# A nanobody against the ENTH domain of epsin-1

A tryptophan sits in a surface loop of the ENTH domain of epsin-1 from *Schizosaccharomyces pombe*, offering a broad aromatic ring to an approaching protein. This loop and the helices beside it form the site for a nanobody, a single antibody domain whose binding loops are called CDR1, CDR2 and CDR3. All structures and outcomes described here are computed predictions, not laboratory measurements.

Target sequence: NFSKGYTDTQIKVRNATTNDSWGPSGTAMAEIAELTYDQNEMLEVMDIIDRRLNDKGKNWRHVFKSLSLLEYCLHNGSENVVRWAKDNIYIITTLREFVYVDDNGHDQGQNVRTKAKEITSLLEDEHALKEAR

Starting nanobody: QVQLQESGGGLVQAGGSLRLSCTTSGRSLKGYAVSWFRQAPGEEREFVGAIDVIMGTTYYADSVKGRFTISRDNAKNTFYLQMNSLKTEDTAVYYCAANDDPSLYLEEEKYQYWGQGTQVTVSS

Numbering runs sequentially along each chain and follows no antibody scheme. The tryptophan is target Trp22. In the starting model, the binder's CDR2 places Ile54 and Met55 between the target loop and the neighboring helices, while its Asp52 hydrogen bonds to the backbone of target Gly23. Binder Gly31 in CDR1 and Asp100 in CDR3 both meet target Gly26, backbone to backbone.

Each variant is made from the best design so far, called the parent, and is compared with it.

## CDR2 and CDR3 along the tryptophan loop

The first variant combines M55Y in CDR2 with D100T in CDR3, and it is strongly disfavored by the calculation. In the parent, binder Met55 nestles among target Trp22, Gly23, Trp60, Arg61, Phe64 and Lys65. Binder Asp100 hydrogen bonds to target Thr27 as well as Gly26. The variant has no reliable placement on the target, so its new contacts cannot be interpreted. With both replacements made together, this comparison cannot assign the loss to either.

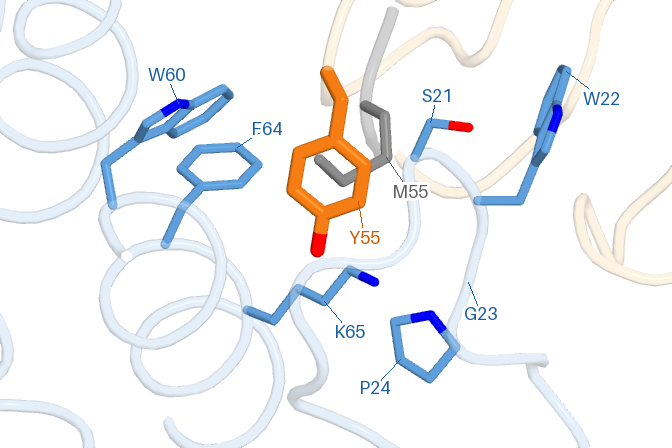
M55Y is shown with the old side chain in gray, the new one in orange, and target residues including Trp22, Trp60, Phe64 and Lys65 in blue. These views use one predicted model apiece and draw its polar contacts as dashes; some don't hold up in repeat predictions, and the text doesn't count them.

With P102F in CDR3, predicted affinity is much lower. The parent's Pro102 rests against target Ser25, whereas the phenylalanine variant finds no dependable binding position. Proline is compact and restricts the backbone, so a large aromatic replacement may both crowd the site and loosen the shape of CDR3.

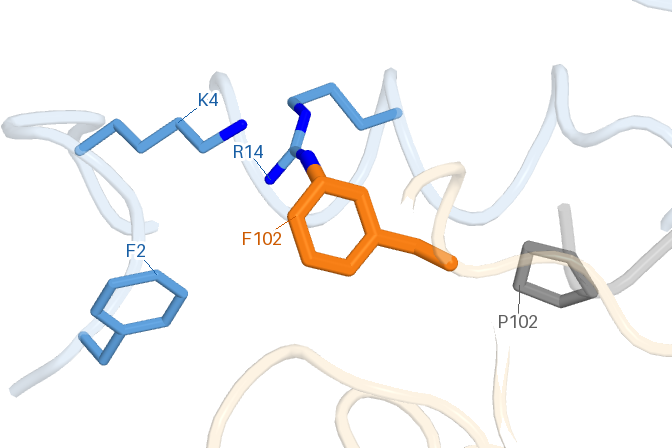
P102F is shown near target Phe2, Lys4 and Arg14, with the parent superimposed on the variant's pose.

The CDR2 replacement I54D is expected to reduce affinity greatly. Binder Ile54 lies against a nonpolar patch made of target Pro24, Met29 and Phe64, and with aspartate the arrangement of the complex becomes uncertain. A likely reason is that a carboxylate would have to shed its water here without gaining a polar partner.

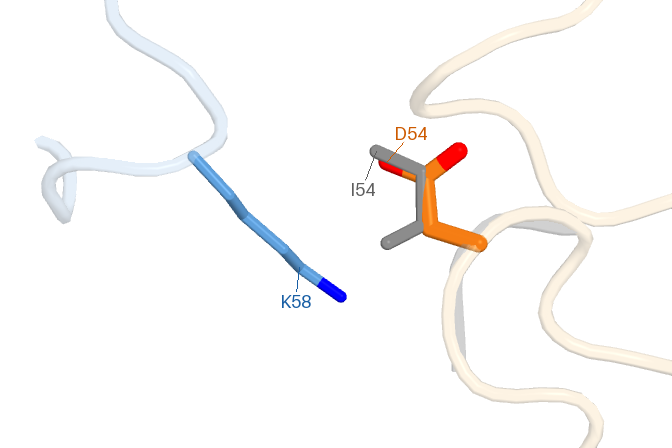
I54D appears beside target Lys58, with the parent overlaid on the variant's pose.

M55Y on its own is computed to be highly unfavorable. Methionine's fit between the target's Trp22 loop and the helix bearing Trp60 and Phe64 gives way to a complex that cannot be modelled with confidence. A flexible, unbranched chain can probably follow this recess where a rigid ring cannot. M55Y is thus sufficient for a large predicted loss, and the effect of D100T alone remains unknown.

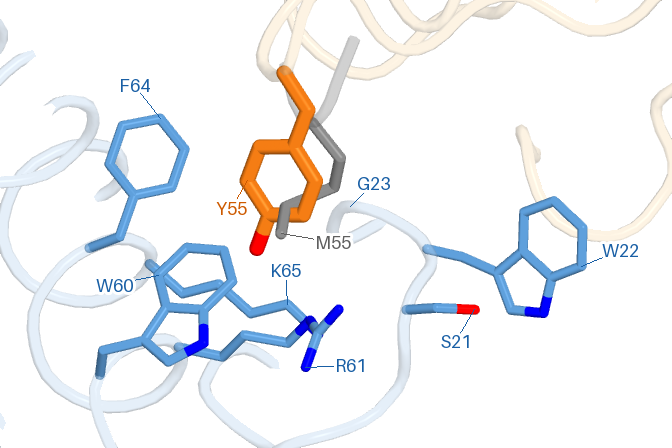
M55Y is shown among target residues including Trp22, Trp60, Arg61, Phe64 and Lys65.

P102M, in CDR3, is predicted to be very harmful. Proline's contact with target Ser25 has no trustworthy counterpart, because the variant's placement is uncertain. Methionine is flexible, so the stiffness of an aromatic ring cannot be the whole difficulty at this position. Added length or the loss of proline's backbone constraint could explain both results.

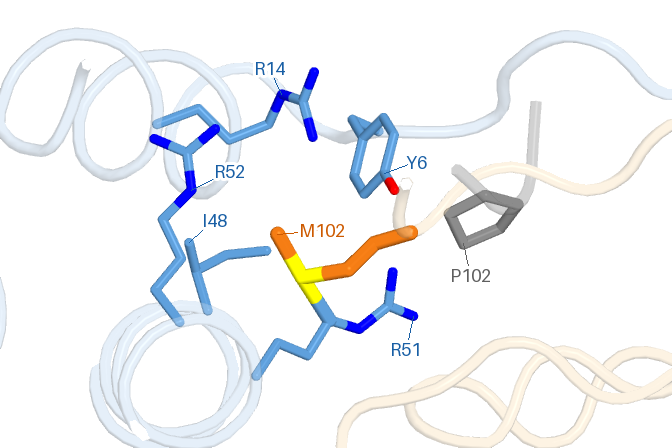
P102M is drawn with target Tyr6, Arg14, Ile48, Arg51 and Arg52, with the parent laid over the variant's pose.

For Y59L in CDR2, predicted affinity is lower. Binder Tyr59 only grazes target Ser21, whereas leucine settles against target Trp22. Meanwhile, binder Met55 loses its own contact with that tryptophan. The new contact may come at the price of a more useful one, which is why a replacement should be judged across the whole interface.

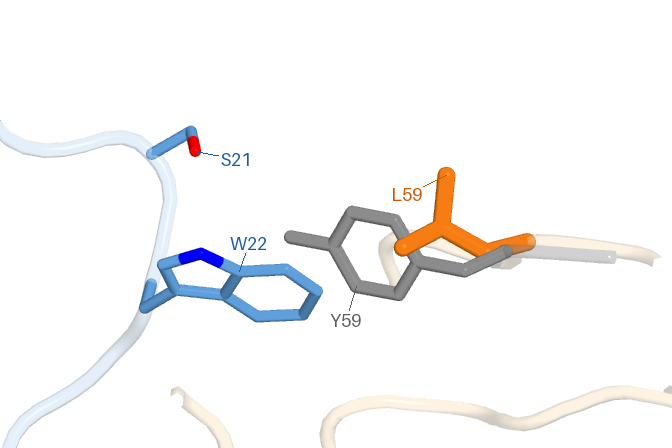
Y59L is shown next to target Ser21 and Trp22.

## Close approaches at target Ser25 and Gly26

G31D in CDR1 is heavily disfavored by the calculation. The parent's Gly31 forms a main-chain hydrogen bond with target Gly26, and the variant has no well-defined docking position. Aspartate has the same backbone groups, but its side chain may prevent so close an approach or oppose a conformation that glycine adopts easily.

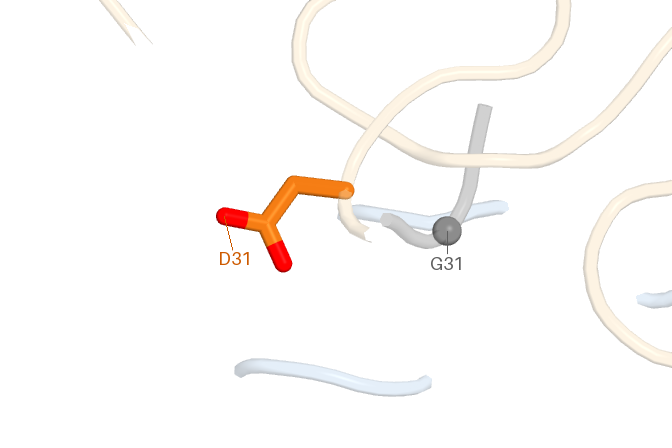
G31D is shown with the parent superimposed on the variant's pose and no target residue near enough to draw.

P102L in CDR3 is expected to reduce affinity sharply. Where proline sits against target Ser25, leucine leaves the complex unresolved. Aromatic, flexible and branched replacements have now fared alike, suggesting that proline's small size or ring geometry matters more than hydrophobicity. The starting design remains the parent.

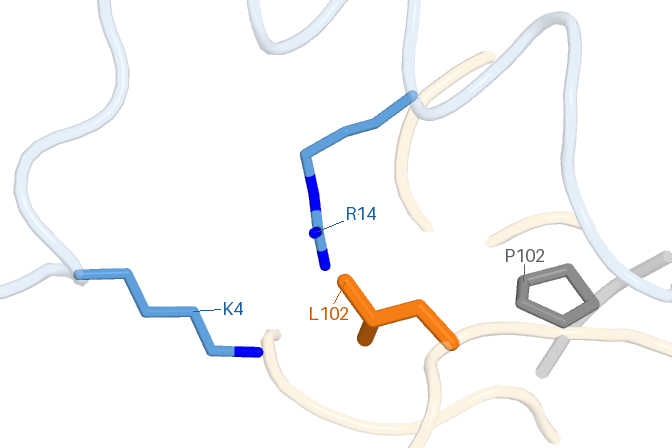
P102L appears near target Lys4 and Arg14, with the parent overlaid on the variant's pose.

## The tryptophan ring and the neighboring helix

Y105R in CDR3 is expected to enhance affinity. Binder Tyr105 makes no lasting contact with the target, but arginine lies against target Trp22. Binder Thr57 in CDR2 also gains contact with target Ser21 and Trp22, including a hydrogen bond to the Ser21 backbone. Arginine's flat, positive guanidinium group is well suited to an electron-rich indole ring, so a cation–π interaction is plausible, although the Thr57 contacts may contribute too. This variant becomes the parent.

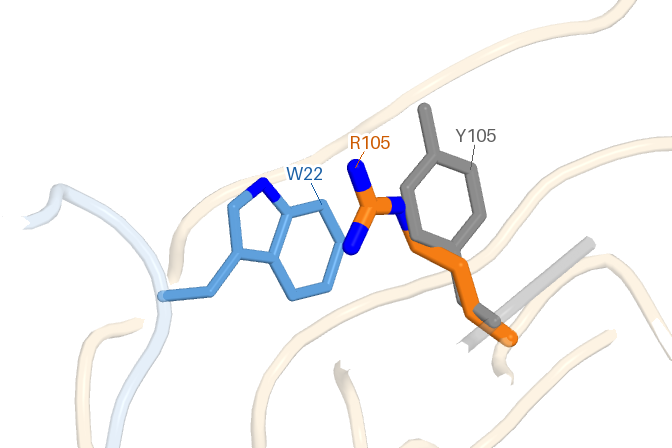
Y105R is shown with target Trp22.

K30M in CDR1 is predicted to be slightly helpful. Binder Lys30 forms a salt bridge with target Glu71 but also lies near the positive charge of target Lys115. Methionine gives up both interactions and rests against target Ser68. Relief from repulsion, together with the new packing, may just outweigh the lost salt bridge. K30M is carried forward alongside Y105R.

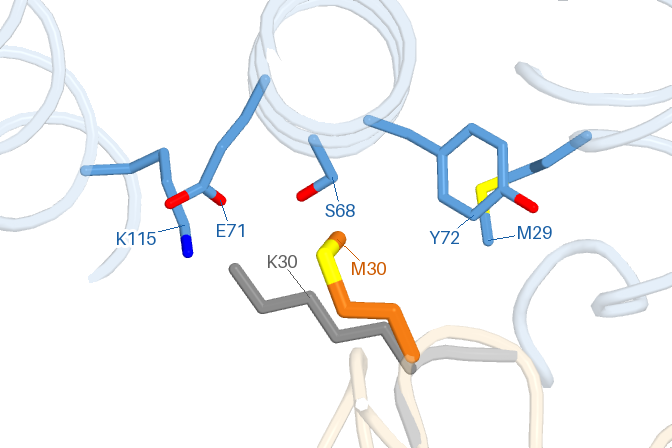
K30M is shown with target Met29, Ser68, Glu71, Tyr72 and Lys115.

## The target stretch from Asp20 to Met29

The CDR3 pair S103R and Q112D is computed to be unfavorable. Binder Ser103, which touches target Trp22 in the starting design, has no persistent contact in the current parent, and arginine here merely brushes that tryptophan. Neither glutamine nor aspartate at binder position 112 engages the target steadily. Binder Pro102 also loses its contact with target Ser25. The loop may have shifted, but the contacts do not reveal which replacement is responsible, and neither is kept.

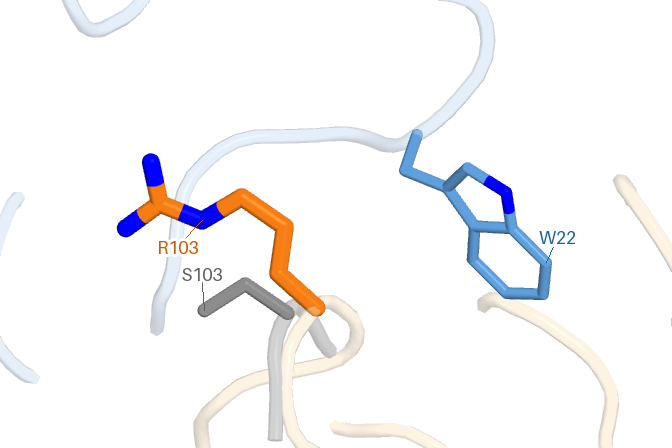
S103R is shown beside target Trp22.

Pairing S103R with N99I, also in CDR3, is favored by the calculation. Unlike the parent's serine, Arg103 now forms a salt bridge with target Asp20, hydrogen bonds to the backbone of target Trp22 and Gly23, and leans on the tryptophan. It does so despite the nearby positive charge of target Lys65. Binder Met30 gains contact with target Tyr72. Binder Asp100 closes against target Gly26 and trades its main-chain hydrogen bond for one from its side chain, while binder Pro102 again leaves target Ser25.

Binder position 99 has no stable target contact as either asparagine or isoleucine. Isoleucine may shape CDR3 so that arginine can reach its partners, but no variant tests either replacement alone. Both pass into the new parent.

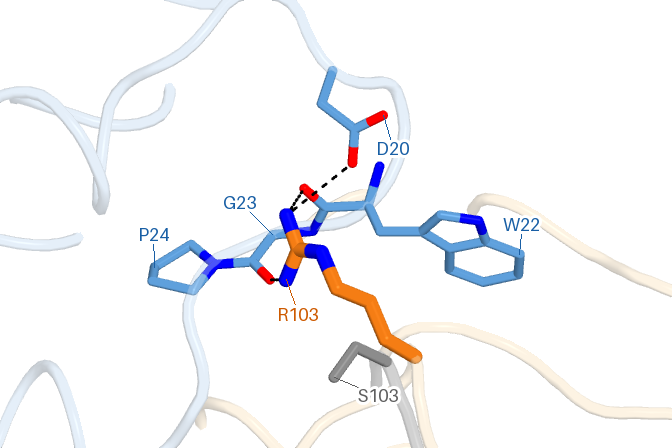
S103R is shown with target Asp20, Trp22, Gly23 and Pro24.

When I54L in CDR2 is combined with the reversion R103S in CDR3, predicted affinity is lower. Serine loses the arginine's network with target Asp20, Trp22 and Gly23. Leucine retains isoleucine's contact with target Pro24 but exchanges Met29 for Phe64 and Ser68. Nearby, binder Met30 moves from target Ser68 to Met29, binder Met55 loses target Trp60, and binder Asp100 returns to its main-chain bond with target Gly26. The result fits a useful role for Arg103, although the repacking around leucine could also matter. The parent is retained.

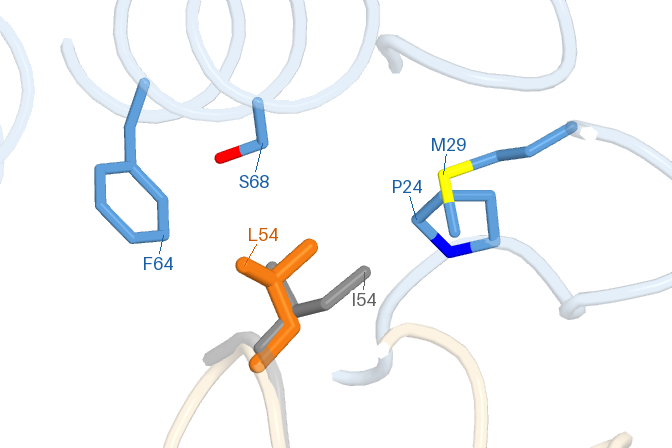
I54L is shown with target Pro24, Met29, Phe64 and Ser68.

D100H in CDR3 is predicted to be harmful. The parent's Asp100 sits against target Gly26, hydrogen bonds to the backbone of Gly26 and Thr27, and also bonds to the Thr27 side chain. Histidine keeps a bond to Thr27 and makes a main-chain bond with Gly26, but its side chain does not hold the target backbone. Elsewhere, binder Met55 loses target Trp22, binder Met30 gains target Met29, and binder Arg103 is no longer close to target Lys65. Aspartate probably suits this spot because Gly26 and Thr27 begin a helix, where exposed backbone NH groups welcome a small, negative acceptor. The replacement is not kept.

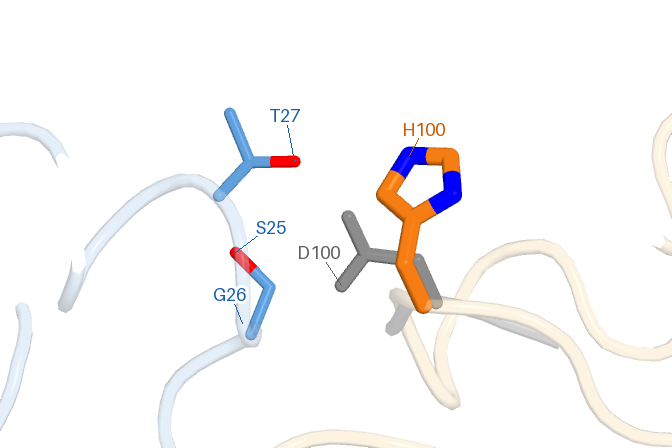
D100H is shown with target Ser25, Gly26 and Thr27.

## The whole interface

The best design overall carries K30M, N99I, S103R and Y105R. It is strongly favored over the start by the calculation, and its interface is modelled with confidence.

Final nanobody: QVQLQESGGGLVQAGGSLRLSCTTSGRSLMGYAVSWFRQAPGEEREFVGAIDVIMGTTYYADSVKGRFTISRDNAKNTFYLQMNSLKTEDTAVYYCAAIDDPRLRLEEEKYQYWGQGTQVTVSS

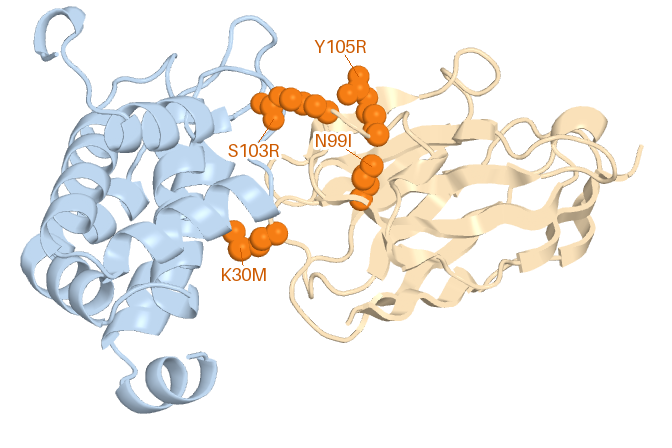
The final complex is shown with the target in pale blue, the binder in pale orange, and the side chains that differ from the start as orange spheres.

The predictions favor a binder that surrounds target Trp22 and hydrogen bonds to the backbone around it. In the final model, binder Asp52, Met55, Thr57, Tyr59, Pro102, Arg103 and Arg105 all touch this tryptophan. Arginine is favored at binder position 105, and at 103 when accompanied by Ile99, where it reaches target Asp20.

Toward the helices, the calculation prefers nonpolar binder side chains: isoleucine at 54, flexible methionine at 55 and, by a small margin, methionine at 30. Binder Lys76 in the framework forms a salt bridge with target Glu118 near target Lys115, though no variant tests its value. Along target Ser25 to Thr27, the preference is for glycine at binder position 31 and aspartate at 100, with proline retained nearby at 102.

The predictions argue against aspartate at binder positions 31 and 54, tyrosine at 55, leucine at 59, histidine at 100, and larger hydrophobic residues in place of Pro102. They favor preserving these close fits while adding contacts around the tryptophan that leave Met55 in place.